Q: The target is gamma-glutamylcyclotransferase from Agaricomycetidae: MAPSLYFAYGSNLWLDQMARRCPGSAFVGVAALNDWKWFICTRGYANIIPSPGDIVYGMVYTITPANEESLDGYEGVPHSYVKQMHGVEMDGNVVEALVYVDVVRLEPGKIKVEYITRMGHAVSDALGKGLPEWYVEKYIKPAL

The starting binder is a nanobody: EVQLVESGGGLVQAGGSLRLSCVASGITISNHLLAWYRQPPGNERDWVATIILKFTQYADSVKGRFTVSRDNAKNTLYLQMNSLEPEDTATYYCWDNNKKIWGQGTLVTVSS

The two are predicted to dock like this:
């Protein structure tokens, strides 16, 4: 039952949703994934892609092995998202965290209507935890 | 050679305190997800506490009695154990989640 680190950048920034999906998980801090870009992919959900000069902000949680199994289900592993390990910057340090990435749907698309509501909650919670407002204005809000 | 070596275990009476150390060599642990586990006699290893940077998390059974900490200059993880109970009797292991390595363990025996 060793906890691990998970970096969320989409609707799991919504604390209530994360708590329901992953009982026993805990928020650690806001972090950045340098040289990646956030976008809405052709499935209508958040994705990220390598992009020099861009940045993805998100939130790091501790998660249990049961939590990771639950997330794998919600993320449709391996058909929708795949699991990757990436260094994310938190408090001036690089920490290794689990990140879900869609390696097939690399083109932008239109956000699903139901996802707009969930991302609204996610943005509100993330801002309350210190996610930068300029990041939300530049990358997230234009796609909502 | 990458190693984690625990020390500080021993025999203590109920209500007493111990401080465990886990010294890392061959790796720098300052930004690693580190944990303490314990294995009671005849049982499986149970999670006790986790530390990443300044964030800590504890199993319910030890909250308020145990404190995990790290000294980056000494490359050492600590577990301060207060108000010990006989149920805390176990071999205590440190774990580095980034490298997926265990220490060899240090035995803590709490007598009533």
């Amino acid at each position: 039952m060793a906890p691990s680190l998970y970096f969320a950048y989409g609707s799991n920034l919504w604390l209530d949703q994360m708590a329901r999906r992953c009982p026993g998980s805990a928020f650690v801090g806001v972090a950045a994934l340098n040289d990646w870009k956030w976008f809405i992919c052709t499935r209508g959900y958040a994705n990220i892609i390598p992009s020099p000069g861009d940045i993805v902000y998100g939130m790091v949680y501790t998660i249990t092995p049961a939590n990771e199994e639950s997330l794998d289900g919600y993320e449709g592993v391996p058909h929708s998202y795949v699991k990757q390990m990436h260094g994310v910057e938190m408090d001036g340090n690089v920490v290794e965290a689990l990140v879900y990435v869609d390696v097939v749907r690399l083109e932008p698309g239109k956000i699903k209507v139901e996802y707009i509501t969930r991302m609204g909650h996610a943005v509100s919670d993330a801002l309350g935890k210190g996610l930068p407002e300029w990041y939300v204005e530049k990358y997230i809000k234009p796609a909502l | 050679e990458v190693q984690l070596v625990e020390s500080g275990g021993g025999l203590v009476q109920a209500g007493g305190s111990l401080r465990l150390s886990c010294v890392a060599s061959g790796i720098t642990i300052s930004n690693h997800l580190l944990a303490w586990y314990r294995q009671p006699p005849g049982n499986e290893r149970d999670w006790v506490a986790t530390i990443i940077l300044k964030f800590t998390q504890y199993a319910d059974s030890v909250k308020g009695r145990f404190t995990v900490s790290r000294d980056n200059a000494k490359n050492t993880l600590y577990l301060q154990m207060n108000s010990l109970e006989p149920e805390d009797t176990a071999t205590y292991y440190c774990w580095d989640n980034n490298k997926k390595i265990w220490g060899q363990g240090t035995l803590v025996t709490v007598s009533s």

How does it sit on the target?

A: All structures and outcomes here come from computation, not experiment. Numbering is sequential along each chain, not by an antibody scheme.

In the binder's CDR1 loop, N31 hydrogen-bonds to the backbone of target V94, and L33 rests on target S4 and L5. In CDR2, T50 meets target P3, I52 meets target L5 and V95, and L53 meets target N93 and V95. Binder F55 covers target V28 and T62, and Q57 hydrogen-bonds to that threonine. From the framework, W47 lies against target P3, while Y37 contacts target M1 and A2, bonding to the latter's backbone.

Q: Does the F55M, N98R variant show enhanced affinity over the start?

A: No, predicted affinity is diminished. M55 keeps the contacts with target V28 and T62, and R98 leans on target E96, which N98 only grazed. Binder I52 trades target V95 for V28, while L33 gains target P3 and N97 gains target S4. These contacts do not explain the decline.

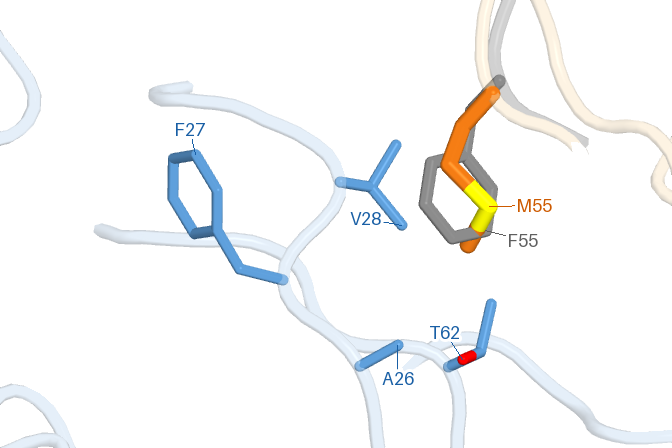
F55M beside target A26, F27, V28 and T62, with the old side chain gray, the new one orange and the target blue. Throughout, dashed lines are the polar contacts of just the one model drawn; the discussion ignores those that don't recur across predictions.

Q: Does the N31T, F55L variant represent an improvement in binding?

A: No, a large predicted regression, with no reliable placement on the target. Threonine may not reproduce N31's bond to target V94, and leucine may cover target V28 and T62 less well than the ring.

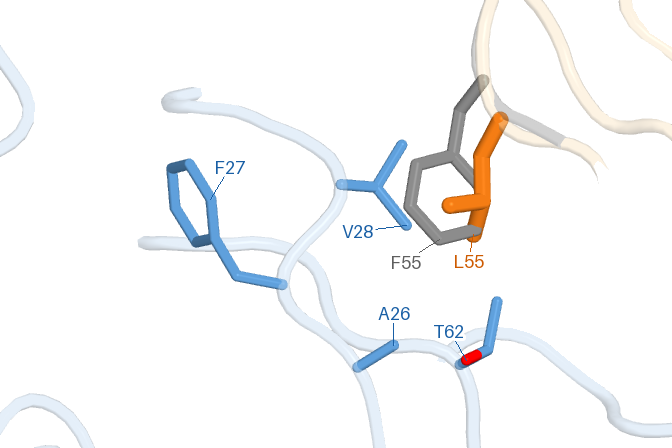
F55L beside target A26, F27, V28 and T62.

Q: Do N31G, L33Y and F55I improve binding?

A: Yes, predicted binding improves, and this becomes the running best. G31 gives up the bond to target V94, but the neighboring S30 backbone bonds to target N93, perhaps helped by glycine's flexibility. Y33 keeps target L5 and bonds to the backbone of P3. I55 covers target A26 and V28 instead of V28 and T62. Binder W47 gains target M1 and A2, while Y37 loses target A2 and T50 loosens from target P3. No single change can take the credit.

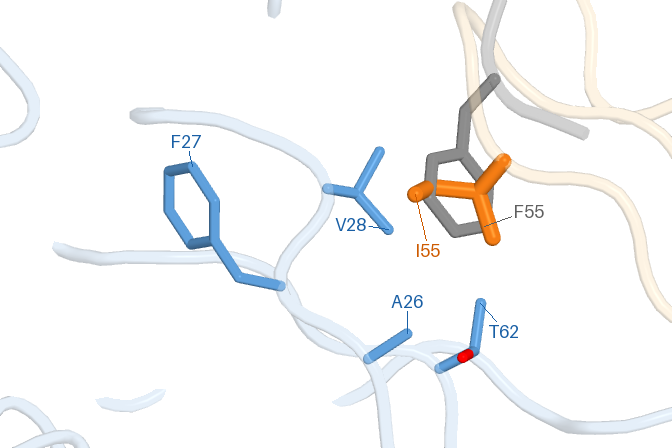
F55I beside target A26, F27, V28 and T62.

Q: Does the G31N, Y33L, N97D variant show enhanced affinity over that running best?

A: No, modelled affinity is greatly diminished, and the binding mode is uncertain. Two changes restore starting residues, removing the tyrosine that bonds to target P3. D97 adds a charge where the binder had no steady contact.

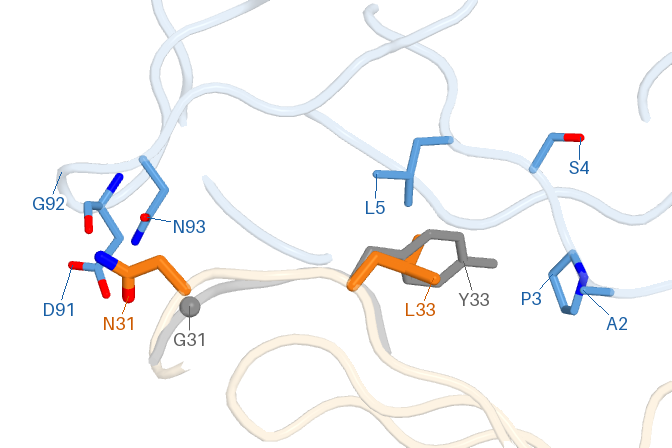
Y33L and G31N laid onto the earlier design's pose, near target P3, L5, D91 and N93.

Q: Is H32Q with Y33I and T50W an improvement?

A: No, a large computed regression, without a dependable complex. Isoleucine cannot make Y33's bond to target P3, and tryptophan may crowd target A2 and P3, which T50 only brushes. H32 has little contact to lose.

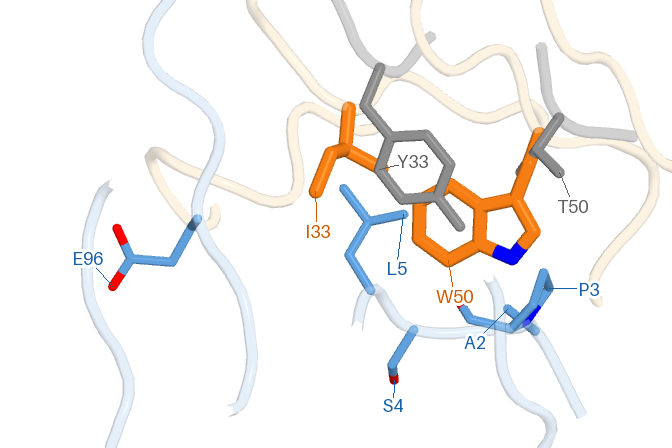
Y33I and T50W near target A2, P3, S4 and L5.

Q: Do H32Q and N98A improve binding?

A: No, they make predicted binding far worse, and no clear pose emerges. In the running best, H32 only grazes target N93, but N98 hydrogen-bonds to the backbone of target V94. Losing that amide is a plausible cause.

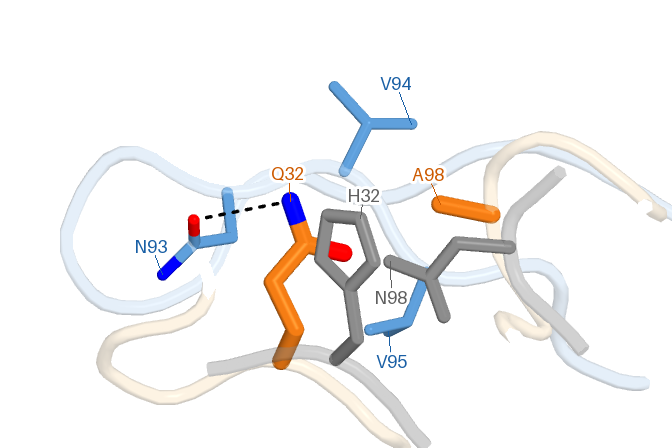
N98A and H32Q near target N93, V94 and V95.

Q: Does the L53M, N98L variant show enhanced affinity?

A: No, expected affinity is sharply diminished, with the placement unresolved. Leucine lacks N98's polar group for target V94, and flexible methionine may fit target V28, M90 and D91 less snugly than L53.

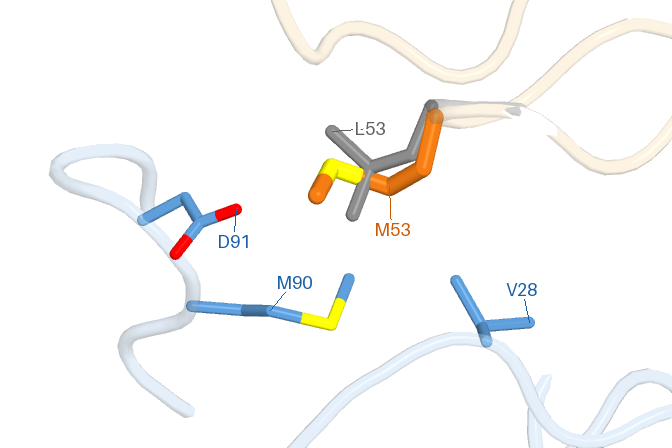
L53M near target V28, M90 and D91.

Q: Does the round with S30A, I52L and I55P bring an improvement?

A: No, a large predicted regression, with no trustworthy pose. I52 and I55 both rest on target V28, so altered branching and a backbone-restricting proline could disturb that patch. S30 bonds to target N93 through its backbone, which alanine could in principle still do.

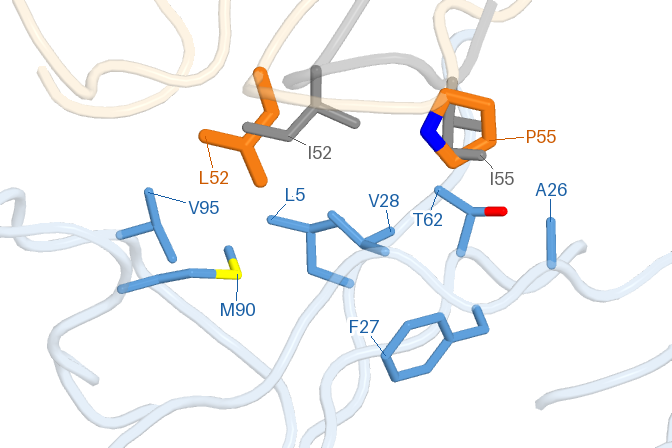
I52L and I55P near target L5, A26, V28 and M90.

Q: Do H32N and Y33L improve binding?

A: No, modelled binding is far worse, and the nanobody finds no definite position. Since H32 hardly reaches target N93, the likelier loss is Y33, with its bond to target P3 and its ring against L5.

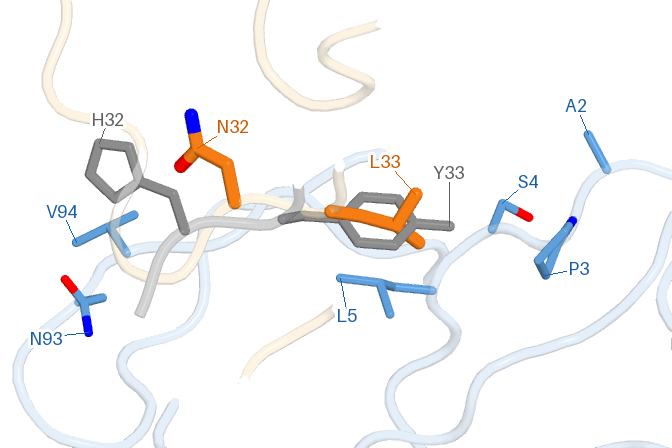
Y33L and H32N near target P3, S4, L5 and N93.

Q: Does the Y33F, L53R variant show enhanced affinity over the running best?

A: Yes, predicted affinity is greatly enhanced, and both changes carry forward. R53 keeps leucine's contacts with target V28, M90 and D91, adding a hydrogen bond to the V28 backbone and a salt bridge with D91. Arginine's long stem and charged tip seem suited to a greasy patch beside an acid. F33 gives up the bond to target P3 but lies on S4 and L5, and binder T50 regains target P3. The two contributions are not separated.

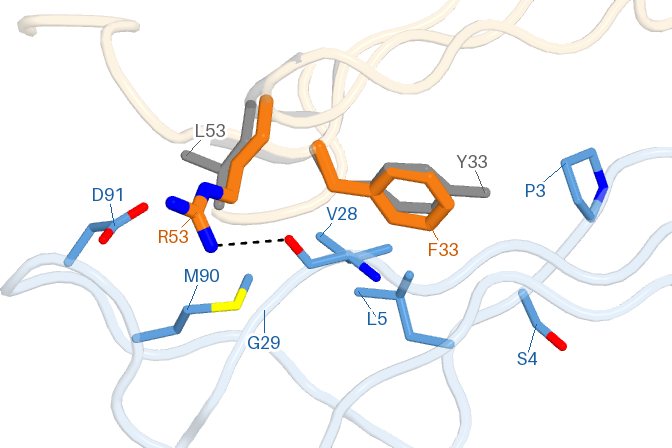
L53R and Y33F near target S4, L5, V28, M90 and D91.

Q: Does the R53Y, I55F variant represent an improvement?

A: No, a large computed regression, with no credible docking. Tyrosine cannot replace R53's salt bridge with target D91, and phenylalanine may be too bulky where I55 now meets target A26 and V28.

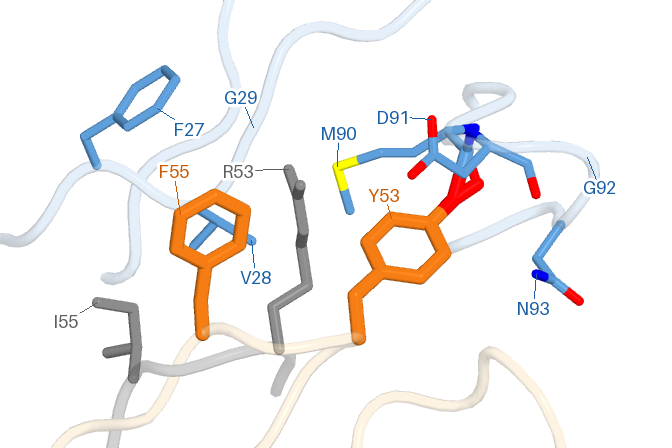
R53Y and I55F near target F27, V28, M90 and D91.

Q: Do G31N and R53L improve binding?

A: No, they make expected binding far worse and leave the pose in doubt. Leucine forfeits arginine's polar links to target V28 and D91. G31 scarcely touches target N93, so asparagine there may act through loop shape.

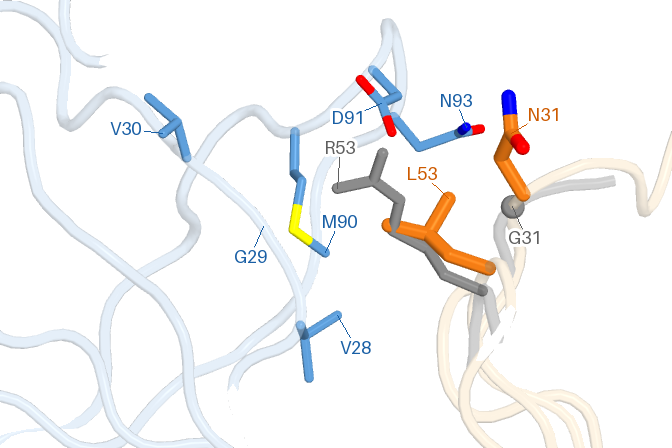
R53L and G31N near target V28, M90, D91 and N93.

Q: Is affinity enhanced with F33L and I52L?

A: No, it is predicted to be greatly diminished, with no settled interface. F33 and I52 both press on target L5, and I52 also reaches target V28 and M90. Both replacements remain hydrophobic, which suggests that shape matters too.

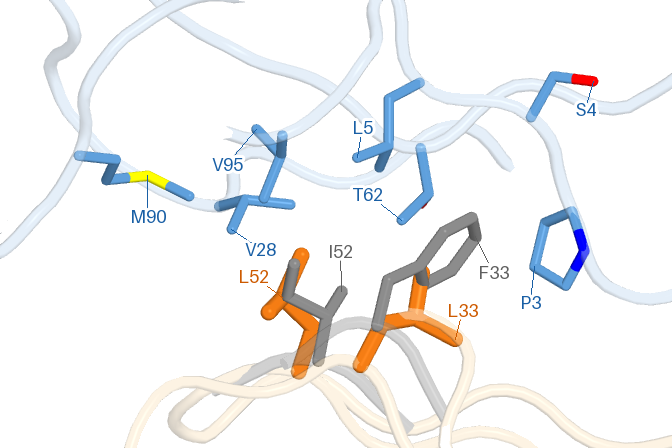
I52L and F33L near target S4, L5, V28 and M90.

Q: Is the G31N, F33L, I55F variant an improvement?

A: No, a large modelled regression, without a reliable pose. Restoring these starting residues may disturb the fit against target L5, A26 and V28. The variant is simply the start plus R53, so arginine apparently needs support from the other positions.

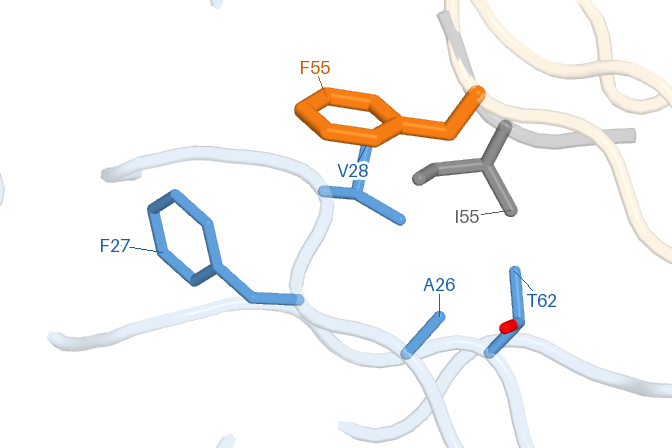
I55F beside target A26, F27, V28 and T62.

Q: Do G31T, F33Y and N98M improve binding?

A: No, predicted binding is far worse. Unlike glycine, T31 bonds to target N93 and rests on D91. Y33 recovers the bond to target P3, and Q57 settles against target T62. However, M98 exchanges the bond to target V94 for contact with N93 and V95, S30 loses its bond to target N93, and T50 leaves target P3. The new contacts seem not to repay those losses.

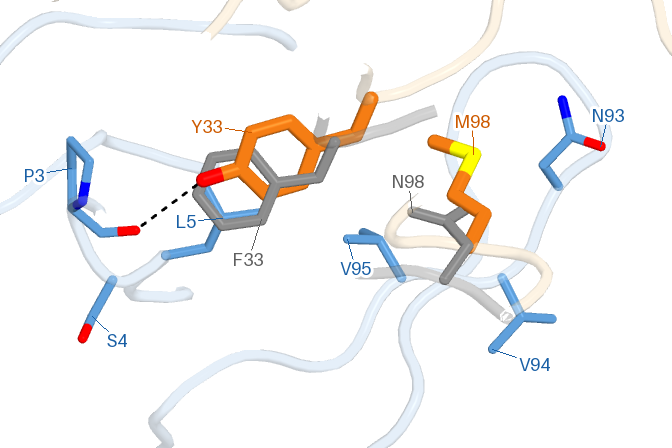
F33Y and N98M near target P3, L5, N93, V94 and V95.

Q: Does the I52F, N98W variant show enhanced affinity?

A: No, computed affinity is much diminished, and the arrangement is uncertain. Phenylalanine may overfill I52's space among target L5, V28 and M90, while tryptophan removes the amide that faces target V94.

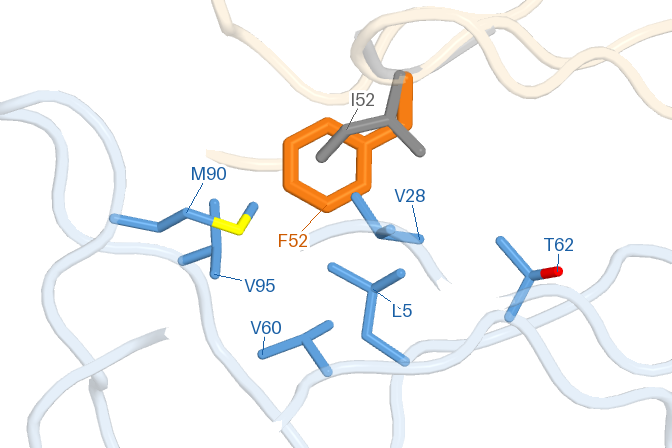
I52F laid onto the earlier design's pose, near target L5, V28, M90 and V95.

Q: Does the round with F33L, R53L and I55F represent an improvement?

A: No, a large predicted regression, with no convincing complex. It removes the ring on target S4 and L5, the salt bridge with target D91 and the isoleucine on target A26 and V28. Any of these could contribute.

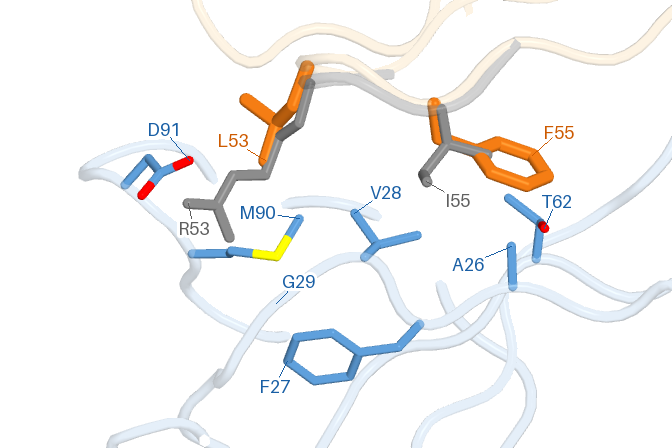
R53L and I55F laid onto the earlier design's pose, near target A26, V28, M90 and D91.

Q: Do G31R, T50W and R53K improve binding?

A: No, modelled binding is far worse, and the pose is unresolved. Lysine keeps the charge but may not reach both target D91 and the V28 backbone as arginine does. Added bulk at binder positions 31 and 50, near target N93 and P3, could equally be responsible.

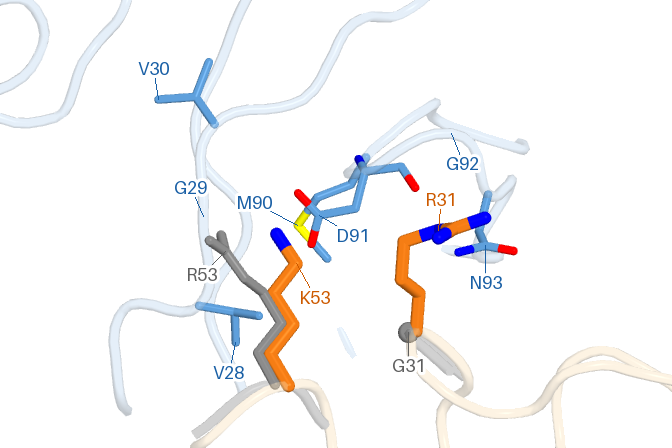
R53K and G31R laid onto the earlier design's pose, near target V28, M90, D91 and N93.

Q: Which design is best overall?

A: The one carrying N31G, L33F, L53R and F55I relative to the start. It is predicted to bind far better, with a confidently modelled interface: EVQLVESGGGLVQAGGSLRLSCVASGITISGHFLAWYRQPPGNERDWVATIIRKITQYADSVKGRFTVSRDNAKNTLYLQMNSLEPEDTATYYCWDNNKKIWGQGTLVTVSS

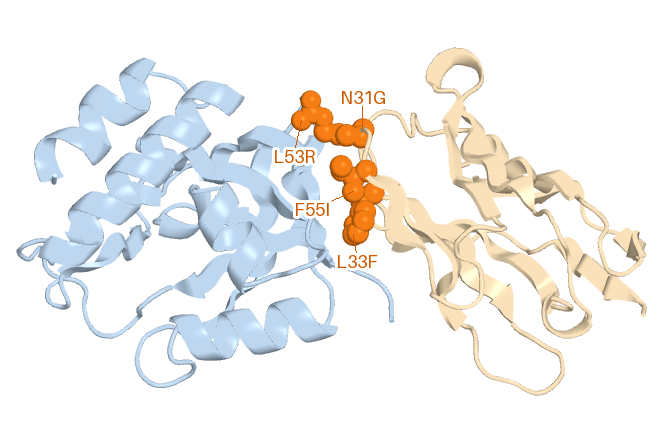
The whole final complex, with the target pale blue, the binder pale orange and the side chains that differ from the start as orange spheres.

Q: What does this target want from a binder?

A: The predictions favor well-fitted hydrophobic side chains over the target's strands: binder F33 on target S4 and L5, I52 among target L5, V28 and M90, and I55 on target A26 and V28. Beside them, they favor arginine at binder position 53, linking target D91 and the V28 backbone.

Around that core, binder W47 covers target M1 to P3, and a small T50 meets target P3. Hydrogen bonds run from binder Q57 to target T62, from N98 to the target V94 backbone, and from the S30 backbone, next to a flexible G31, to target N93.

The predictions disfavor trading the binder's ring at 33 for an aliphatic side chain, reshaping I52, replacing R53 or N98, and adding bulk at 31, 50 or 55. Because these changes come in combinations, the support is stronger for the whole arrangement than for any one residue.